# Minibinder design against a Haloferacaceae DJ-1/PfpI/YhbO family deglycase/protease

Target sequence: MSEILIVSGDGFESQELYYPLFRLNAEDDVSATVAASESGTIKGEVHDIVDDWSTYIVRRGYNAEAEVAFADIDPADYDGLVIPGGRAPESIRYDSDLQHIVQHFFDEEKPVAVTCHGPQVLSESGVLEGREITCWPTMRADFEQAGAEYQDETVVVDNNLVSAPSWAENGVWMERYIELLNN

Starting binder sequence: SNEGLTEEERYDQIDANDVVRMMKDFRAKEGKDPKKMKAVIEQQLRDRGLSDEQIAYFIDMLRQVY

Predicted structure:
């Protein structure tokens, strides 16, 4: 049984959290659990990509429940980490318990999946130096300043790290991540 | 329908974890039948009073997964 931790908070992109949550829990011998700074309801957003706009627009999305708080997690009990995008990464990245979880996964080279703005959590941890990633395109400069090597691809796999630009790539993002979990 | 609810109350009617529980409950009782599962979950969402738009959102997500 692979135990996967999905870390997020208020402002998560609903498709980027929902897809891995449903997809991983549909897999035999895999379970995914949502965590945030505190247990309880976290509120979602929808980031719509609209033709003729240079960026996405935002509306209210549906909720999720964080079954466990970051402070109550021993990262050694988990086999994988998933970081959805949205606005949640910009705030949760300051949680010291989350940063401890991230550092464990990179120290142990355990599978990590990020999409969209999710790498903001990683840039705060300092683990992006020299790593190949993709991300939401307008975040490129920020992650390059954190030492990442941006790739303009639909999915990037760099050892234990799988990244994708947004919910449009959810399928290939999770396909490659599940391949890592099975190694 | 959810016509008598405030906008915030409509978002509080359901969350992703409710749908995961519905998926797991179906699998425990009926096994692996994605088409039947989606139909059963769709009805459960209707029974909770979700709008057609809300139901379509969750069912479309399940369709992408399976």
């Amino acid at each position: 049984m692979s135990e996967i931790l999905i870390v997020s908070g208020d402002g998560f992109e609903s498709q980027e959290l929902y897809y891995p949550l449903f997809r991983l829990n549909a897999e035999d011998d895999v379970s995914a659990t949502v965590a945030a700074s505190e247990s309880g309801t976290i509120k979602g957003e929808v980031h719509d990509i609209v033709d003729d706009w240079s960026t996405y627009i935002v509306r209210r999305g549906y909720n999720a429940e964080a079954e466990v708080a970051f402070a109550d997690i021993d990262p050694a009990d988990y086999d994988g980490l998933v970081i959805p995008g949205g606005r949640a990464p910009e705030s949760i990245r300051y949680d010291s318990d989350l940063q401890h979880i991230v550092q464990h996964f990179f120290d142990e080279e355990k599978p990590v999946a990020v999409t969209c703005h999710g790498p903001q959590v990683l840039s705060e941890s300092g683990v992006l130096e020299g790593r190949e990633i993709t991300c939401w395109p307008t975040m490129r400069a920020d992650f390059e300043q954190a030492g990442a090597e941006y790739q303009d691809e639909t999915v990037v796999v760099d050892n234990n790290l799988v990244s994708a630009p947004s919910w449009a790539e959810n399928g290939v993002w999770m396909e490659r991540y599940i391949e890592l979990l099975n190694n | 329908s959810n016509e008598g609810l405030t906008e915030e109350e409509r978002y509080d009617q359901i969350d992703a974890n409710d749908v995961v529980r519905m998926m797991k409950d179906f699998r425990a009782k009926e096994g692996k039948d994605p088409k039947k599962m989606k139909a059963v979950i769709e009805q459960q969402l209707r029974d909770r009073g979700l709008s057609d738009e809300q139901i379509a959102y969750f069912i479309d997500m399940l369709r992408q997964v399976y």

All structures here are computed rather than measured, as is every judgment that a change strengthens, weakens or preserves binding.

## 1. N17D

Binder N17, in helix 2, lies against target E65 and hydrogen-bonds to its backbone. With aspartate in its place, predicted affinity is far lower.

D17 still touches E65, but the hydrogen bond is gone and its negative charge sits near target E67. Losing a hydrogen-bond donor while adding an acid beside two glutamates probably explains the drop, which a new salt bridge from binder R27 to target D28 does not offset. The starting design remains the current lead.

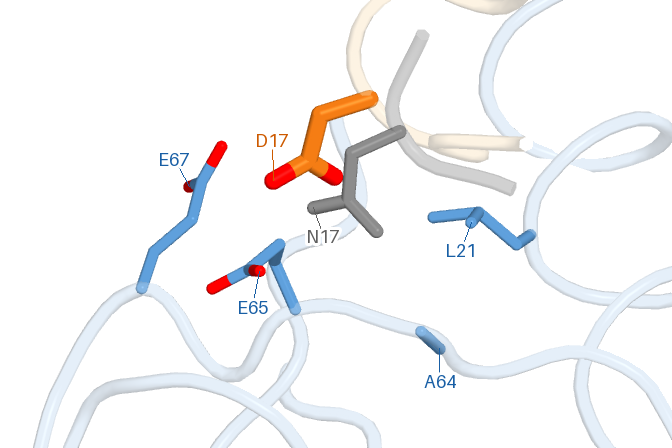
N17D beside target L21, A64, E65 and E67, with the old side chain gray, the new one orange and target residues blue. In every panel, a dashed line is a polar contact in that particular model; the text follows the consensus of the predictions, so the two can differ.

## 2. Q54N

In helix 4, binder Q54 rests against target Y62. Shortening it to asparagine is expected to reduce affinity, so Q54 stays.

N54 keeps the contact and even adds a hydrogen bond to Y62. The contacts alone do not explain the loss, though the shorter side chain may fit the tyrosine less comfortably.

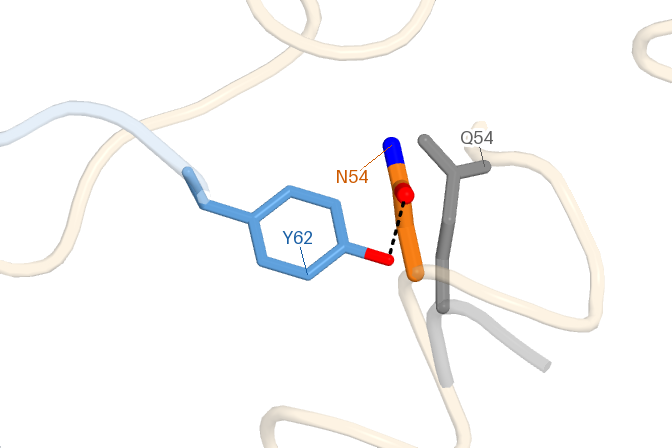
Q54N next to target Y62.

## 3. N17Q

This candidate lengthens binder N17, the amide bonded to the backbone of target E65, by one methylene. Predicted affinity is higher, and the candidate becomes the current lead.

Q17 makes the same hydrogen bond and the same contact with E65. Glutamine remains a neutral donor, and its extra reach may let that bond form with less strain.

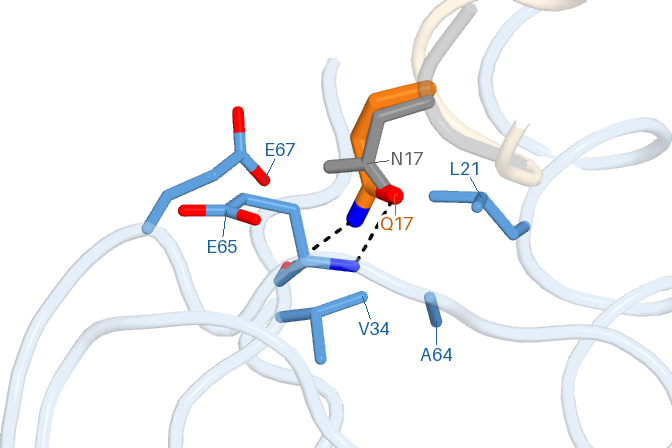
N17Q with target L21, V34, A64, E65 and E67.

## 4. I14F

Binder I14, in the loop before helix 2, only grazes target N63. Phenylalanine here is strongly disfavored by the calculation and is not kept.

F14 makes just as little contact, but its neighbors suffer: binder D15 loses touch with N63, and binder A16 loses its backbone hydrogen bond to that residue. Binder F58 gains a contact with target F22. The bulky ring probably displaces the loop from the target strand.

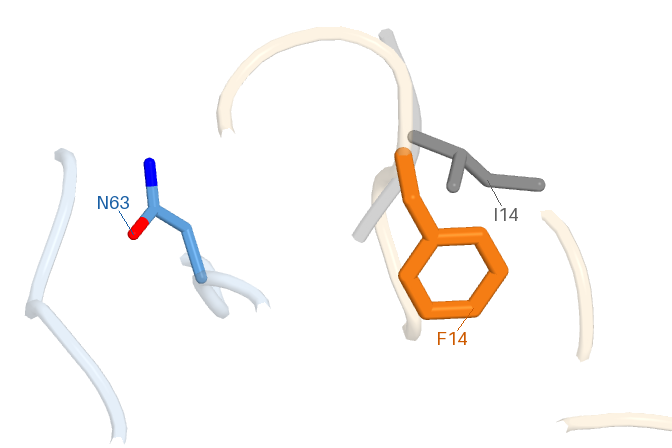
I14F near target N63.

## 5. V20I

From helix 2, binder V20 nestles against L21, F22 and N25 on a target helix. The predicted effect of isoleucine is strongly negative, and valine is retained.

I20 meets the same residues, and binder M23 now reaches N25. However, binder Y11 loses its backbone hydrogen bond to target N63, and binder D15 comes away from N63 and A64. The site seems too snug for another carbon, which may shift the binder off the strand.

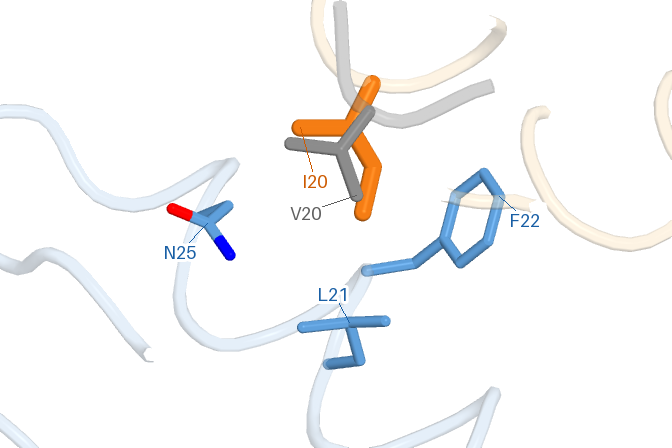
V20I against target L21, F22 and N25.

## 6. A16V

Binder A16, at the start of helix 2, touches target Y18 and A64 and shares a backbone hydrogen bond with N63. Enlarging it to valine is expected to reduce affinity sharply, leaving the current lead unchanged.

V16 keeps those interactions and also reaches target L21 and F22, with further contacts appearing along helix 2. Yet binder Y11 loses its backbone bond to N63, while binder F58 and Y66 part from target Y18 and A26, respectively. The branched side chain probably acts as a wedge, gaining local contact at the expense of the overall fit.

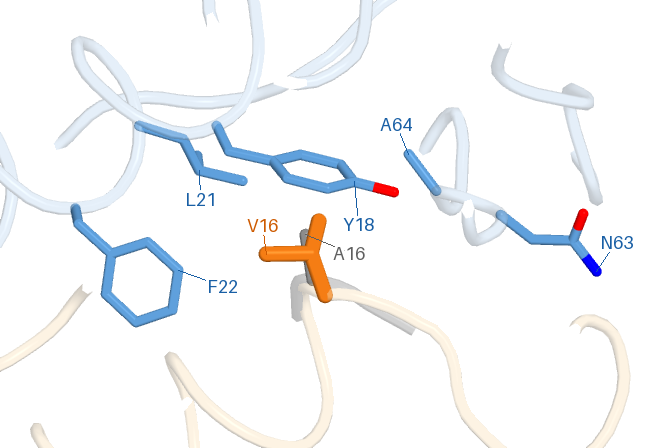
A16V among target Y18, L21, F22, N63 and A64.

## 7. Q17E

Binder Q17, which hydrogen-bonds to the backbone of target E65, becomes glutamate. Predicted affinity is far lower, and Q17 stays.

The model cannot place this candidate reliably, so its contacts are unknown. Still, both acids fare badly at position 17 compared with the amides of matching length. This suggests that the site needs a hydrogen-bond donor and resists negative charge near target E65 and E67.

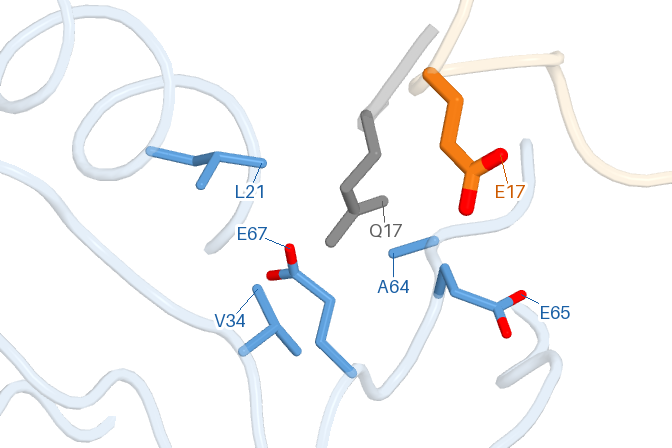
Q17E laid onto the earlier design's pose, with target L21, V34, A64, E65 and E67.

## 8. F58P

Binder F58, in helix 4, lies against the rings of target Y18 and Y62. Proline is predicted to be very harmful and is discarded.

P58 loses both tyrosines and only brushes target F22. Binder K24 and M61 also lose contact with target N25 and Y19, respectively, and new interactions around binder residues 12 to 16 do not compensate. Proline both removes an aromatic ring and tends to distort helices, and this candidate cannot separate the two effects.

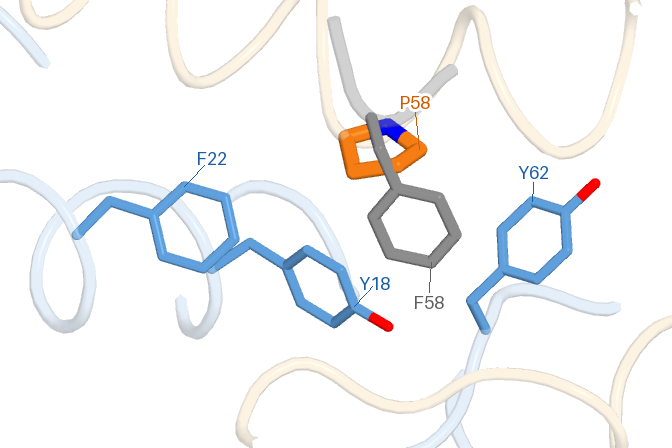
F58P with target Y18, F22 and Y62.

## 9. V19A

In helix 2, binder V19 leans on target F22. Trimming it to alanine gives a much lower predicted affinity, so the change is dropped.

A19 still touches F22, but binder M23 no longer does. Farther away, the salt bridge from binder K32 to target D28 disappears, along with the contact between binder Y66 and target A26. Valine's bulk probably supports the hydrophobic cluster around F22 and helps hold the binder's helices in place.

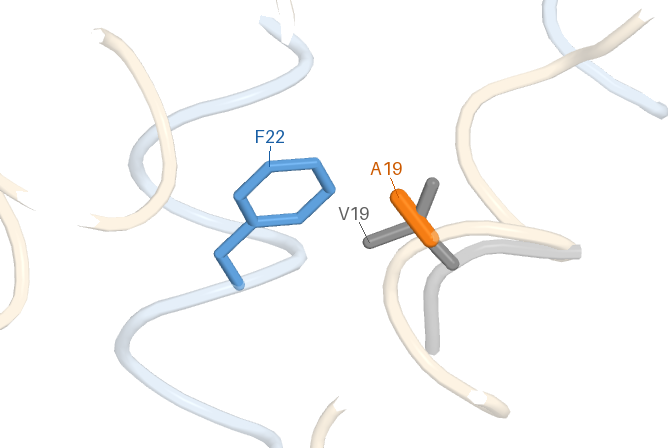
V19A beside target F22.

## 10. Y57F

Binder Y57, in helix 4, contacts target Y18 and Y62 in the current lead. Removing its hydroxyl to give phenylalanine is expected to enhance affinity. This candidate, which also carries Q17, becomes the current lead.

F57 keeps both tyrosines and also meets target S14 and Q15. The backbone of binder A16 gains a hydrogen bond to Y18, while binder M61 loses contact with target Y19. The hydroxyl had no evident partner on the target, so removing it may let the ring settle closer without burying an unsatisfied polar group.

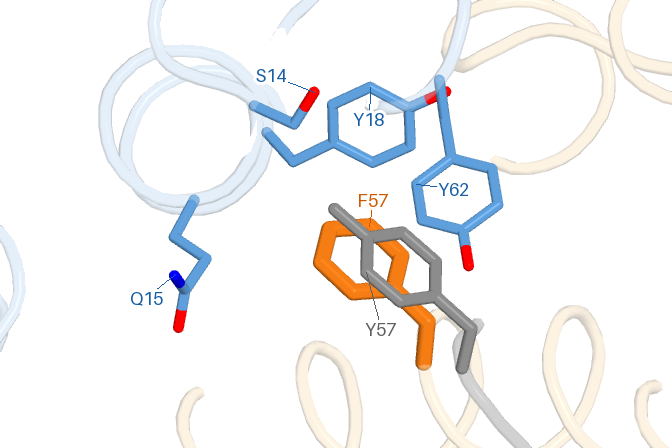
Y57F among target S14, Q15, Y18 and Y62.

## 11. M61I

Binder M61 extends from helix 4 across target Q15, Y18 and F22. Isoleucine is predicted to be harmless but brings no clear gain, so methionine stays.

I61 keeps these contacts and adds target Y19. This largely aromatic patch appears to accept either hydrophobic shape.

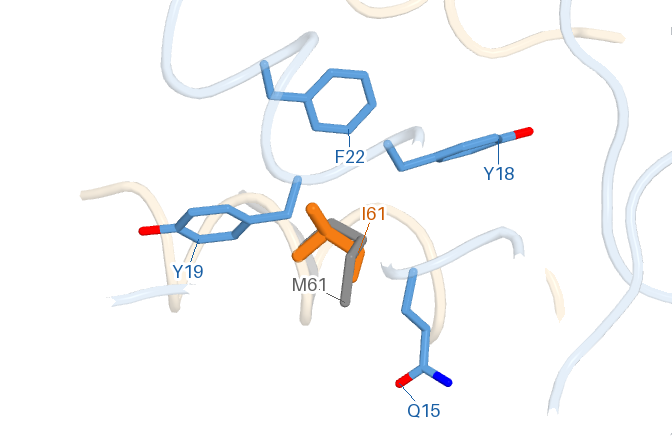
M61I against target Q15, Y18, Y19 and F22.

## 12. Q64E

Near the end of helix 4, binder Q64 rests on target Y19. The predicted effect of glutamate is negative, and the change is set aside.

E64 trades that packing for a hydrogen bond to Y19, and binder V65 loses its own contact with the ring. The bond probably does not repay the lost packing and the cost of drawing a charged group partly out of water.

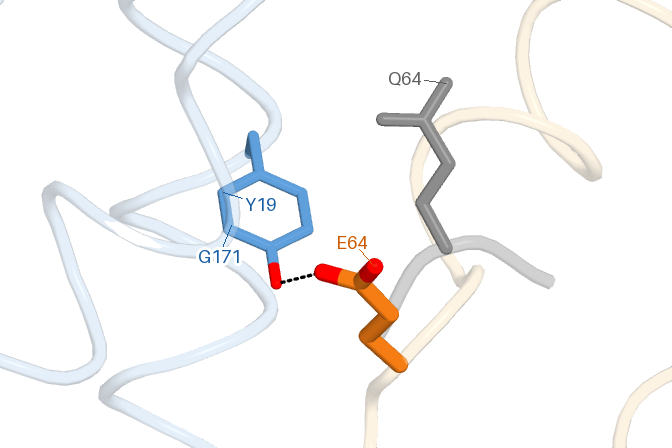
Q64E with target Y19 and G171.

## 13. V19I

This change adds a carbon to binder V19, which touches target F22. Predicted affinity is about the same, and the current lead keeps valine.

I19 contacts F22 as valine does. Taken with the alanine result, this suggests that the position needs at least valine's bulk but gains nothing from a little more.

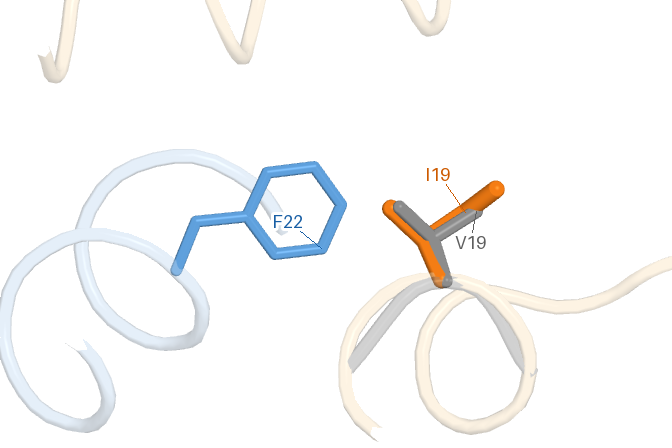
V19I beside target F22.

## 14. Q54E

Binder Q54, lying against target Y62, becomes an acid of the same length. The calculation is essentially indifferent, so Q54 is retained.

E54 preserves the contact with Y62. Since glutamate is tolerated and asparagine is disfavored, side-chain length appears to matter more here than charge.

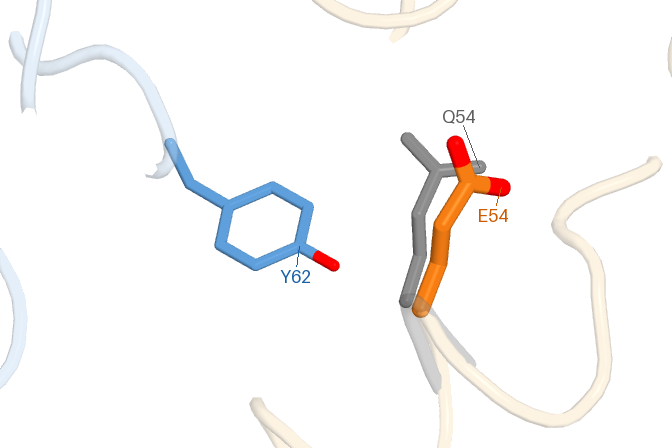
Q54E next to target Y62.

## 15. E53K

Binder E53, in helix 4, forms a salt bridge with target R59. Reversing its charge with lysine leaves predicted affinity roughly unchanged, and the change is not adopted.

K53 breaks the bridge and puts a positive charge near R59. Both side chains are long and flexible, and water may screen them enough that neither attraction nor repulsion counts for much.

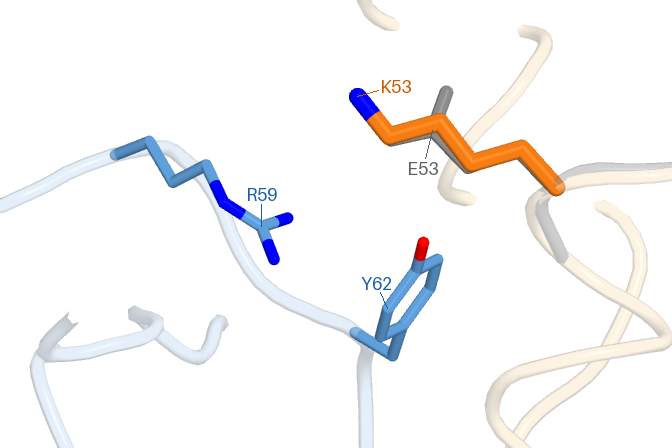
E53K near target R59 and Y62.

## 16. K32P

From a binder loop, K32 makes a salt bridge with target D28. The predicted effect of proline is neutral, and the current lead stands.

P32 has no persistent contact with the target, so this bridge also looks dispensable. A loop can often accommodate proline more easily than a helix can, which may explain the contrast with F58P.

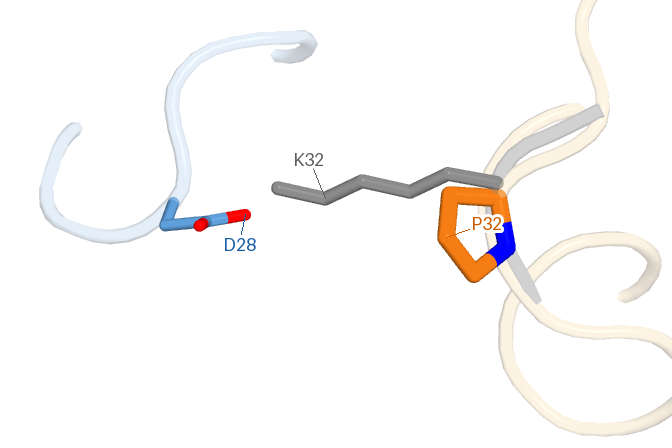
K32P near target D28.

## What this target wants from a binder

The best design overall carries N17Q and Y57F. Its predicted affinity is far higher than that of the starting design, and its interface is modelled with confidence.

Final binder sequence: SNEGLTEEERYDQIDAQDVVRMMKDFRAKEGKDPKKMKAVIEQQLRDRGLSDEQIAFFIDMLRQVY

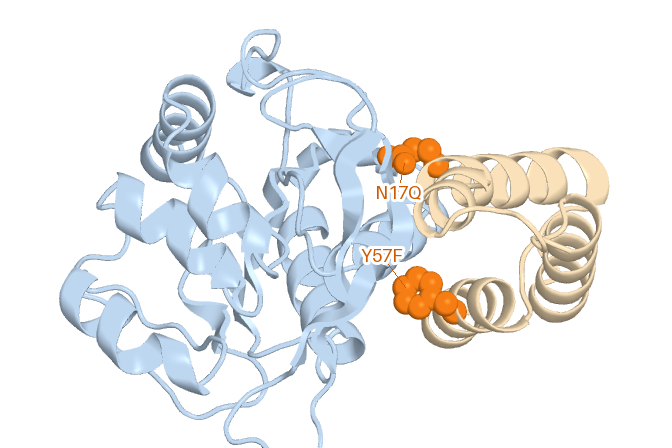
The whole final complex, with the target pale blue, the binder pale orange and the side chains that differ from the start shown as orange spheres.

The predictions favor a binder that covers the target's aromatic residues Y18, Y19, F22 and Y62 while staying close to the strand from N63 to E65. On binder helix 4, that means phenylalanine at 57, the existing phenylalanine at 58, and methionine or isoleucine at 61. Binder position 54 suits the length of glutamine or glutamate, and 64 prefers glutamine to glutamate. Binder Y11, M23, R27, L62 and V65 also contact the target, but their preferences are untested.

On binder helix 2, the predictions favor closely matched sizes: alanine at 16, valine or isoleucine at 19, and valine at 20. Position 17 does best with glutamine, a neutral donor that reaches the backbone of target E65.

The changes to avoid, by these predictions, are acids at binder position 17, shorter side chains at 19 or 54, proline at 58, and extra bulk at 14, 16 or 20, each enlargement costing a backbone hydrogen bond to target N63. The salt bridges from binder K32 and E53 each appear expendable. An added hydrogen bond or contact is no guarantee of higher predicted affinity, especially when it disturbs the surrounding fit.